A protein surface that mixes hydrophobic side chains with charged ones poses a double problem: a binder must cover the greasy parts closely without stranding a charge or setting it beside one of the same sign. The site considered here, on a 3-hydroxyacyl-CoA dehydrogenase family protein from Vibrio, was such a surface, with isoleucines, phenylalanines and prolines alongside aspartates and arginines.

Target sequence: ESKLSDNDIALRCVLPMLNEAVRCLDDGIIRSTRDGDIGAIFGIGFPPFLGGPFRYMDQFGLKELVEKMNEFASKYGDRYAPCDGLLTRAGEGRTFY

Starting binder, a 92-residue minibinder: MTIKDLVEYFKYGPSDDAVINFVVKYGKEDLSKEDIEELKKAIKKAAEETEDELKEFAKLYDDEKKEVIKEKKEDYVERKFKVAEEIIEKLN

This is the structural model for those sequences.
Amino acid sequence: ESKLSDNDIALRCVLPMLNEAVRCLDDGIIRSTRDGDIGAIFGIGFPPFLGGPFRYMDQFGLKELVEKMNEFASKYGDRYAPCDGLLTRAGEGRTFY
Amino acid sequence: MTIKDLVEYFKYGPSDDAVINFVVKYGKEDLSKEDIEELKKAIKKAAEETEDELKEFAKLYDDEKKEVIKEKKEDYVERKFKVAEEIIEKLN
């Protein structure tokens, strides 16, 4: 009913995009978080009202995000598991901006 | 699936084709005829909000990136309206 459907749709759409953004940053495919946020909105359809994947991740909180992504990986599969670059940053208390 | 769920998928969905197919399929399967009319209005309203959302995004930048965002905004908004109109047409 509403509580499962409401929370899961938005996050199931967005969470895989976050992993790809981090990998692209770490691989040098995107040069900066600023470019990555613009590119994700216009290039892959990341919701503009969230401000881009890197701003969204900082706003969420990286430790809290990792916990949520692990929860979704358990429920829905490994594509939701946080990537290495995200785990490292969360463990070190870092932000993208 | 509720109207709220389908509008959320329109706003967050991964691609134009995925959004269209999902919203039309579950709109027809799960909603009454009256709720389908409400869904059409909500999708149009969500599409109308996109320009302001992109204006707010552009405000995060105070350099040449602001102009890049402004340049891309028109095409994005046009695309969002096209997706909304295709959904509405297919729900008819």

All structures and outcomes were computed, not measured, with each effect judged by comparing predicted interfaces.

In the starting model, the binder's helix 1 lay against target D6, I9, A10, C13 and F49. Helices 3 and 4 and the loop between them covered target I38, I41, F42 and P48, reaching the charged R34, D35 and R55. Each trial introduced mutations into the reference, the best design up to that point, which was initially the starting binder.

## Trial 1: positions 5 and 57

D5→E + F57→Y sent predicted affinity sharply down. Binder D5 had touched target I9 while sitting near the like charge of D6, and binder F57 had rested against target D37, I38, I41 and G51. Glutamate kept the negative charge, and tyrosine added a hydroxyl that may have been hard to accommodate. The variant could not be placed reliably on the target, so neither explanation could be checked.

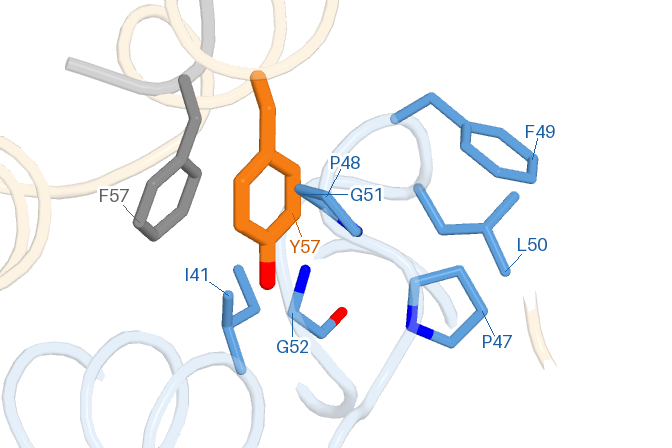
Binder F57→Y laid onto the reference pose near target I41, P48 and G51, with the old side chain gray, the new one orange and target residues blue. Each close-up shows one of several predicted models, with close polar atoms joined by dashes; the text counts only contacts that most of the models share.

## Trial 2: positions 8 and 54

With E8→R + L54→Y, predicted affinity fell steeply. Binder E8 had contacted target A10, and binder L54 had fitted against target F42 and P48. No dependable binding arrangement emerged. A tyrosine may have been too bulky for the leucine's space, although the charge reversal at position 8 could also have contributed.

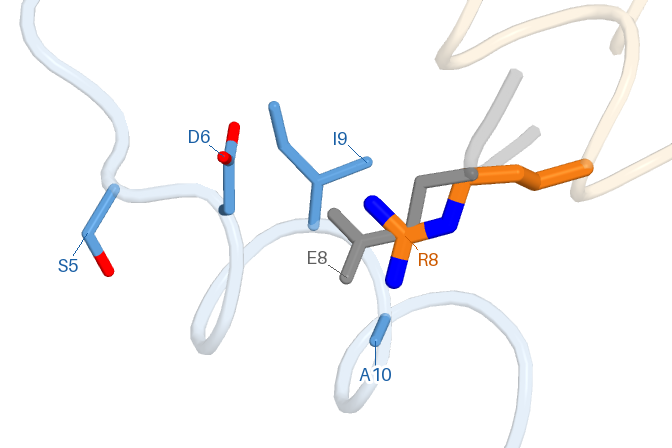
Binder E8→R beside target D6, I9 and A10.

## Trial 3: positions 12 and 76

Y12→H + Y76→F caused a large fall in predicted affinity. Binder Y12 had spanned target A10, C13, V14, P47, F49 and L50, while binder Y76 had covered target I41, F42 and P48. Histidine offered a smaller, more polar ring, and phenylalanine lacked only the hydroxyl. With no trustworthy model of the complex, the loss could not be assigned to either.

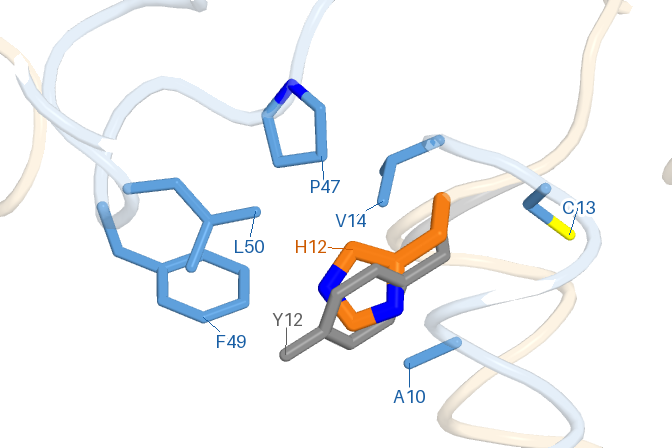
Binder Y12→H among target C13, V14, P47, F49 and L50.

## Trial 4: positions 11 and 54

Predicted affinity dropped heavily with K11→E + L54→E. Binder K11 had leaned on target F49, and L54 on target F42 and P48. The variant's position on the target was uncertain. A carboxylate is costly to remove from water, so placing one against these nonpolar rings was a plausible source of trouble.

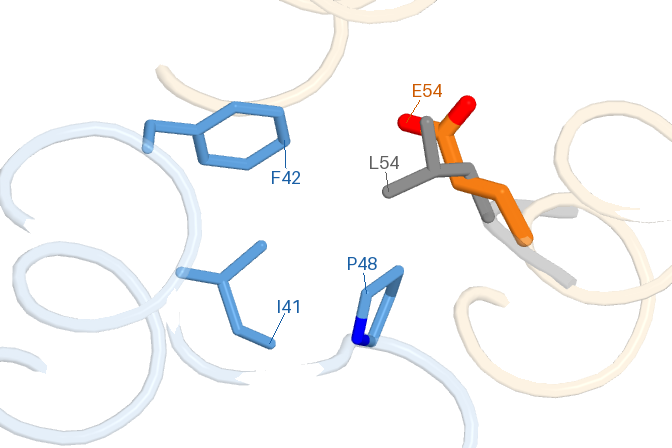
Binder L54→E superimposed on the reference pose, with target I41, F42 and P48.

## Trial 5: positions 8 and 61

E8→F + Y61→F lowered predicted affinity. Binder F8 met target N7 instead of A10. Binder F61 kept the tyrosine's contacts with target R34 and I38 but lost its hydrogen bond to R55. Elsewhere, the backbone of binder L60 picked up a hydrogen bond to target R55, and target P48 gained contact with binder F57 while losing it with Y76. With so much rearranged, the missing hydroxyl was only one possible cause.

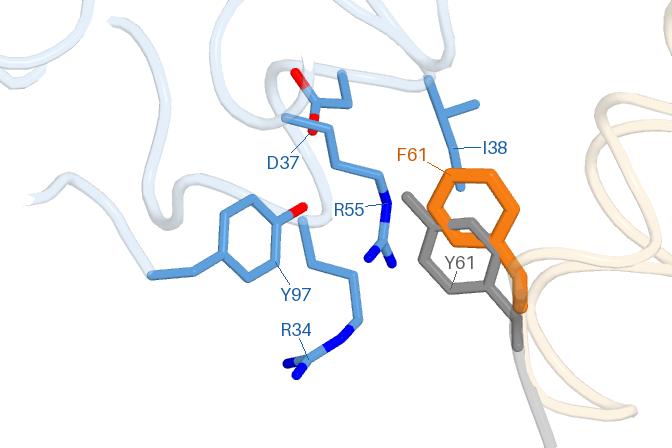
Binder Y61→F near target R34, I38 and R55.

## Trial 6: positions 12 and 57

Y12→R + F57→L brought a steep decline in predicted affinity, and no convincing complex was found. Both mutations removed an aromatic ring from a well-packed position. Arginine would have carried a charge toward target V14, P47 and F49, and leucine may have covered target I38 and I41 less fully than phenylalanine had.

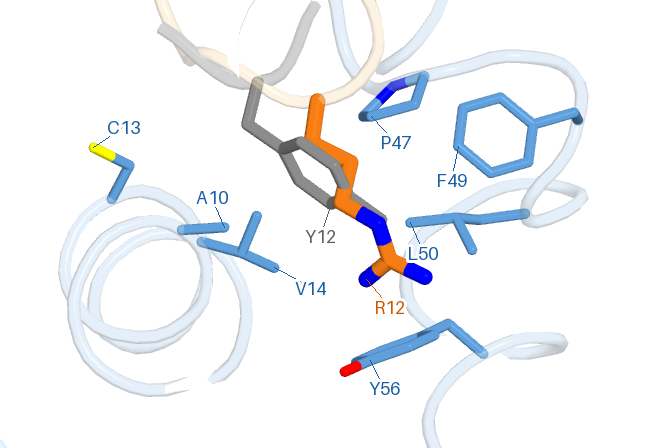
Binder Y12→R with target A10, C13, V14, P47 and F49.

## Trial 7: positions 8 and 60

E8→Y + L60→W left predicted affinity about level. Like phenylalanine before it, binder Y8 touched target N7 rather than A10. Binder W60 lay against target R55 as leucine had, and the close approach of binder D5 to target D6 disappeared. The larger rings apparently found little extra to grip, though opposing effects could have cancelled. Neither mutation was kept.

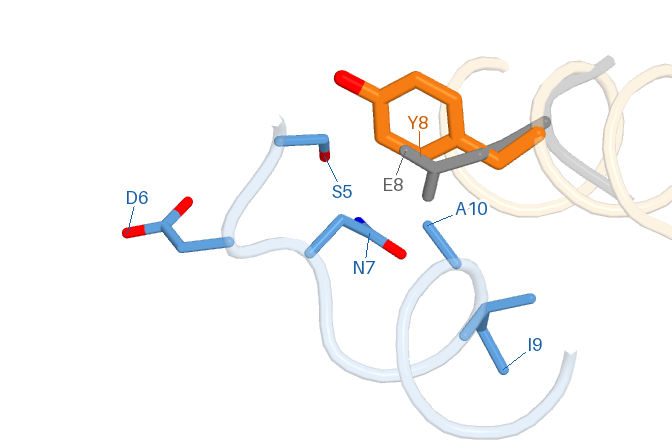
Binder E8→Y beside target D6, N7, I9 and A10.

## Trial 8: positions 8 and 57

For E8→R + F57→M, predicted affinity fell a long way, and the binder had no reliable placement. Flexible methionine may have been a poor substitute for a flat ring against target I38, I41 and G51. However, E8→R had also been present in trial 2, so arginine near target A10 remained an equally open explanation.

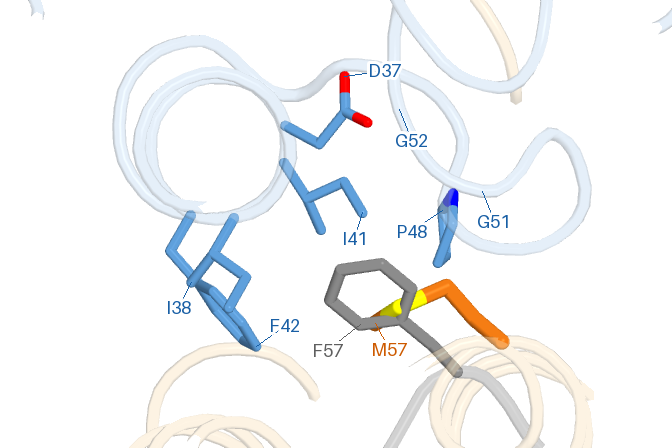
Binder F57→M near target D37, I38, I41 and G51.

## Trial 9: positions 8 and 65

Predicted affinity went down with E8→D + K65→E. Binder D8 contacted target I9 instead of A10, and binder D5 was no longer close to target D6. Binder K65 had formed a salt bridge with target D35. E65 still touched target I38 and made a new bridge to R34, but it now faced the like charge of D35. That repulsion may have offset the new pairing, though the aspartate at position 8 could have shared the blame.

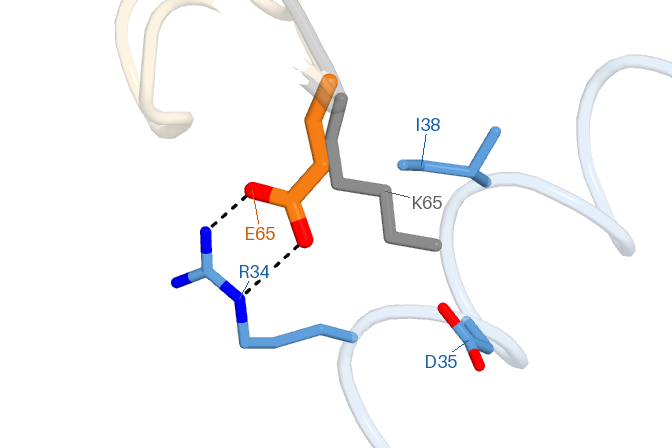
Binder K65→E with target R34, D35 and I38.

## Trial 10: positions 65 and 72

K65→Y + K72→N also reduced predicted affinity. Binder Y65 lay against target R34 and I38 and hydrogen-bonded to D35, replacing the lysine's salt bridge. Binder N72 still reached target F42, though asparagine offers less hydrocarbon surface than lysine. Together with trial 9, this suggested that a positive charge suited position 65, without isolating its effect.

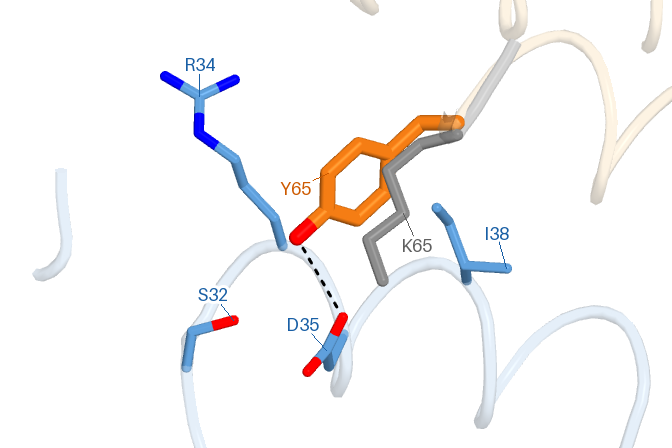
Binder K65→Y near target S32, R34, D35 and I38.

## Trial 11: positions 60 and 65

Combining L60→W + K65→Y made predicted affinity plunge. Binder L60 had touched target R55, and K65 had paired with target D35. Each replacement had allowed a modelled complex in another pairing, yet together they gave no credible one. Two large rings near the same binder loop may have been too much, but the earlier contacts did not explain the size of the fall.

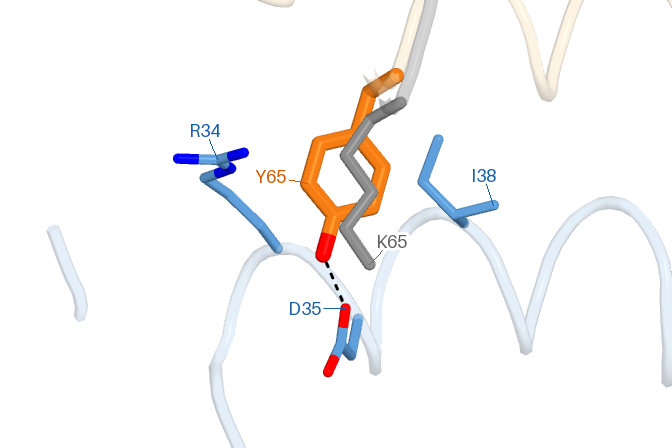
Binder K65→Y with target R34, D35 and I38.

## Trial 12: positions 53 and 63

E53→Y + D63→Y produced a large drop in predicted affinity. Binder E53 had rested on target F49, whereas D63, in a binder loop, had made no consistent contact with the target. The variant did not settle into a dependable complex, and the old contacts offered no clear reason.

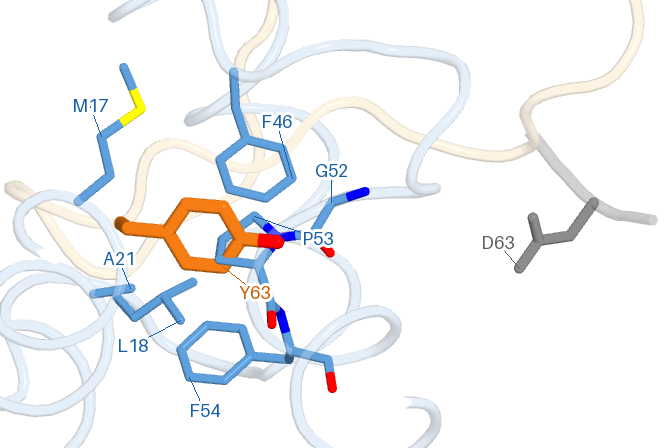
Binder D63→Y laid onto the reference pose, with target M17, F46, P53 and F54.

## Trial 13: positions 54 and 69

After L54→N + I69→M, predicted affinity was far lower and the binding arrangement was unresolved. Binder L54 and I69 had both pressed on target F42, with L54 also reaching P48 and I69 reaching I38. Asparagine made one position polar, and methionine made the other more flexible. Tyrosine, glutamate and asparagine at position 54 had now all accompanied large losses, consistent with a need for a compact hydrophobic residue.

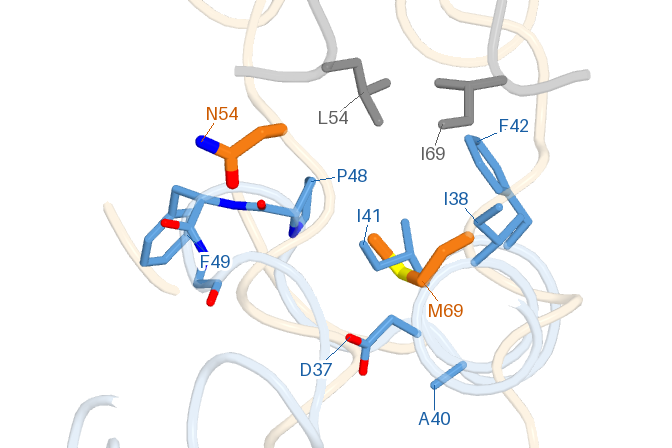
Binder L54→N + I69→M superimposed on the reference pose, with target I38, I41, F42 and P48.

## Trial 14: positions 69 and 76

I69→F + Y76→M cut predicted affinity severely, again without a reliable model. Both original binder residues had packed against target F42. Phenylalanine may have crowded the space beside target I38, while methionine gave up the ring that had covered target I41 and P48. Being hydrophobic was apparently not enough, and shape seemed to matter too.

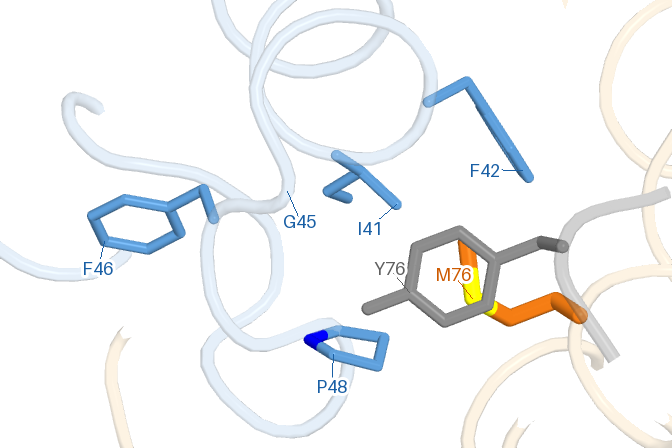
Binder Y76→M near target I41, F42, G45 and P48.

## Trial 15: positions 5 and 76

With D5→Q + Y76→F, predicted affinity rose. Binder Q5 kept the contact with target I9, packed against D6, and formed hydrogen bonds to D6 and the backbone of target L4. A neutral amide can donate hydrogen bonds where a carboxylate is repelled. Binder F76 retained the tyrosine's contacts with target I41, F42 and P48. The new interactions pointed toward glutamine, but the two mutations were not separated. Both were carried into the new reference.

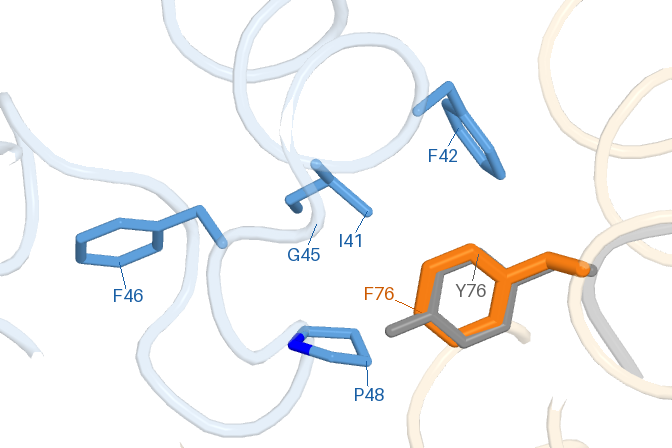
Binder Y76→F against target I41, F42 and P48.

## Trial 16: position 8

E8→I, made alone, raised predicted affinity. In the reference, binder E8 had only grazed target I9 and A10, whereas I8 packed against both and against D6. Binder K4 gained packing and a salt bridge with target D6, and binder D63 paired with target R34. Meanwhile, binder F57 lost contact with target D37, and Y61 lost its hydrogen bonds to target R55 and the R34 backbone.

A branched hydrophobic side chain probably fitted this patch better than the charged residues or the aromatic rings, which had met target N7 instead. This variant became the reference.

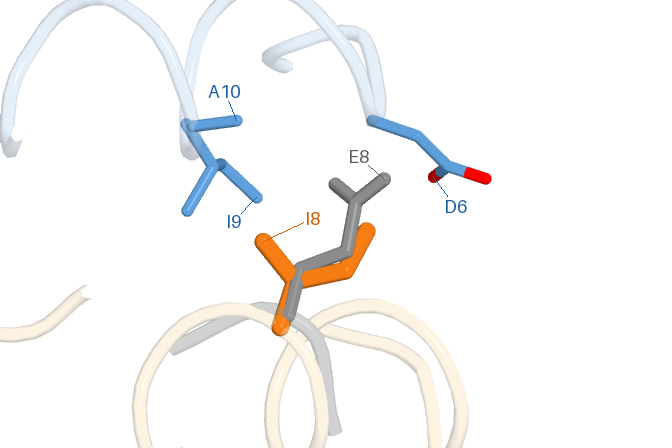
Binder E8→I against target D6, I9 and A10.

## Trial 17: positions 12 and 14

Predicted affinity was essentially unchanged by Y12→H + P14→A. Binder H12 kept the tyrosine's contacts except that with target L50. Binder P14 had only brushed target M17 and I44, while A14 packed on M17. Binder Y61 regained its hydrogen bond to the target R34 backbone, and binder D63 lost its salt bridge.

Both mutations from trial 3 were now present in a well-placed binder, so that earlier loss seemed to depend on the surrounding sequence. The reference was retained.

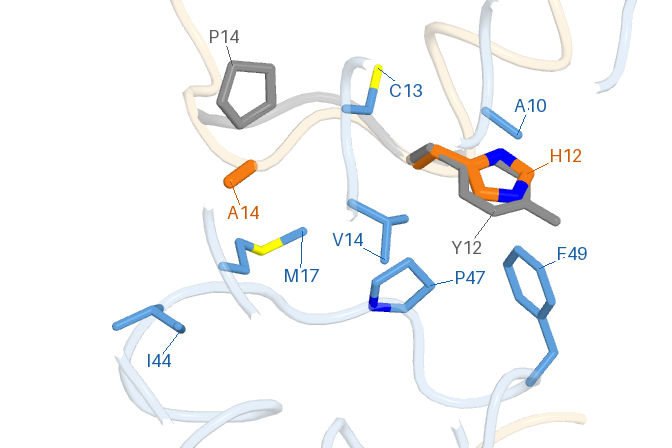
Binder Y12→H + P14→A with target C13, V14, M17, I44, P47 and F49.

## The resulting design

The best design overall came from trial 16 and carried D5→Q + E8→I + Y76→F. Its predicted affinity was far above that of the starting binder, and its interface was modelled with confidence.

Final sequence: MTIKQLVIYFKYGPSDDAVINFVVKYGKEDLSKEDIEELKKAIKKAAEETEDELKEFAKLYDDEKKEVIKEKKEDFVERKFKVAEEIIEKLN

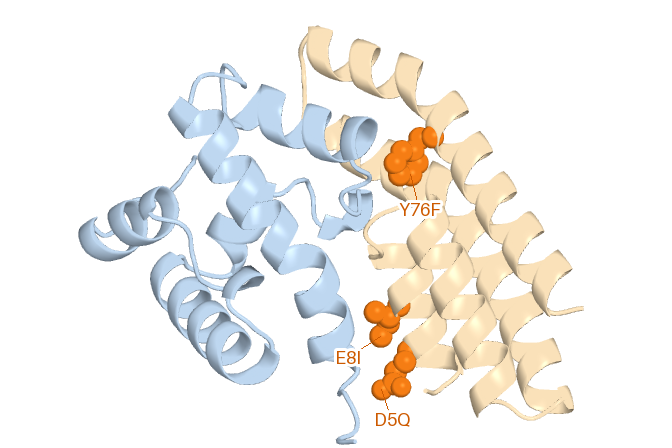
The final complex, with the target pale blue, the binder pale orange and the side chains that differ from the start shown as orange spheres.

## What this target wants from a binder

Along helix 1, the predictions favored a neutral hydrogen-bond donor at binder position 5 and a lysine at position 4, both facing target D6. They favored a branched hydrophobic residue at position 8 against target I9 and A10, the only gain traced to a single mutation. Position 12 appeared to suit a ring across target C13, V14, P47 and F49, with histidine tolerated in one setting.

Over target I38, I41, F42 and P48, the favored binder residues were compact aliphatics at 54 and 69 and aromatic rings at 57 and 76, specifically phenylalanine at 57. At the charged edge, the best model kept binder K65 paired with target D35, and Y61 against target R34 and I38.

The predictions argued against acidic residues beside target D6 or D35, arginine at binder position 8 or 12, polar or bulky residues at 54, and reshaping the side chains around target F42. Because those changes were all tried in pairs, the warnings applied most firmly to the combinations tested.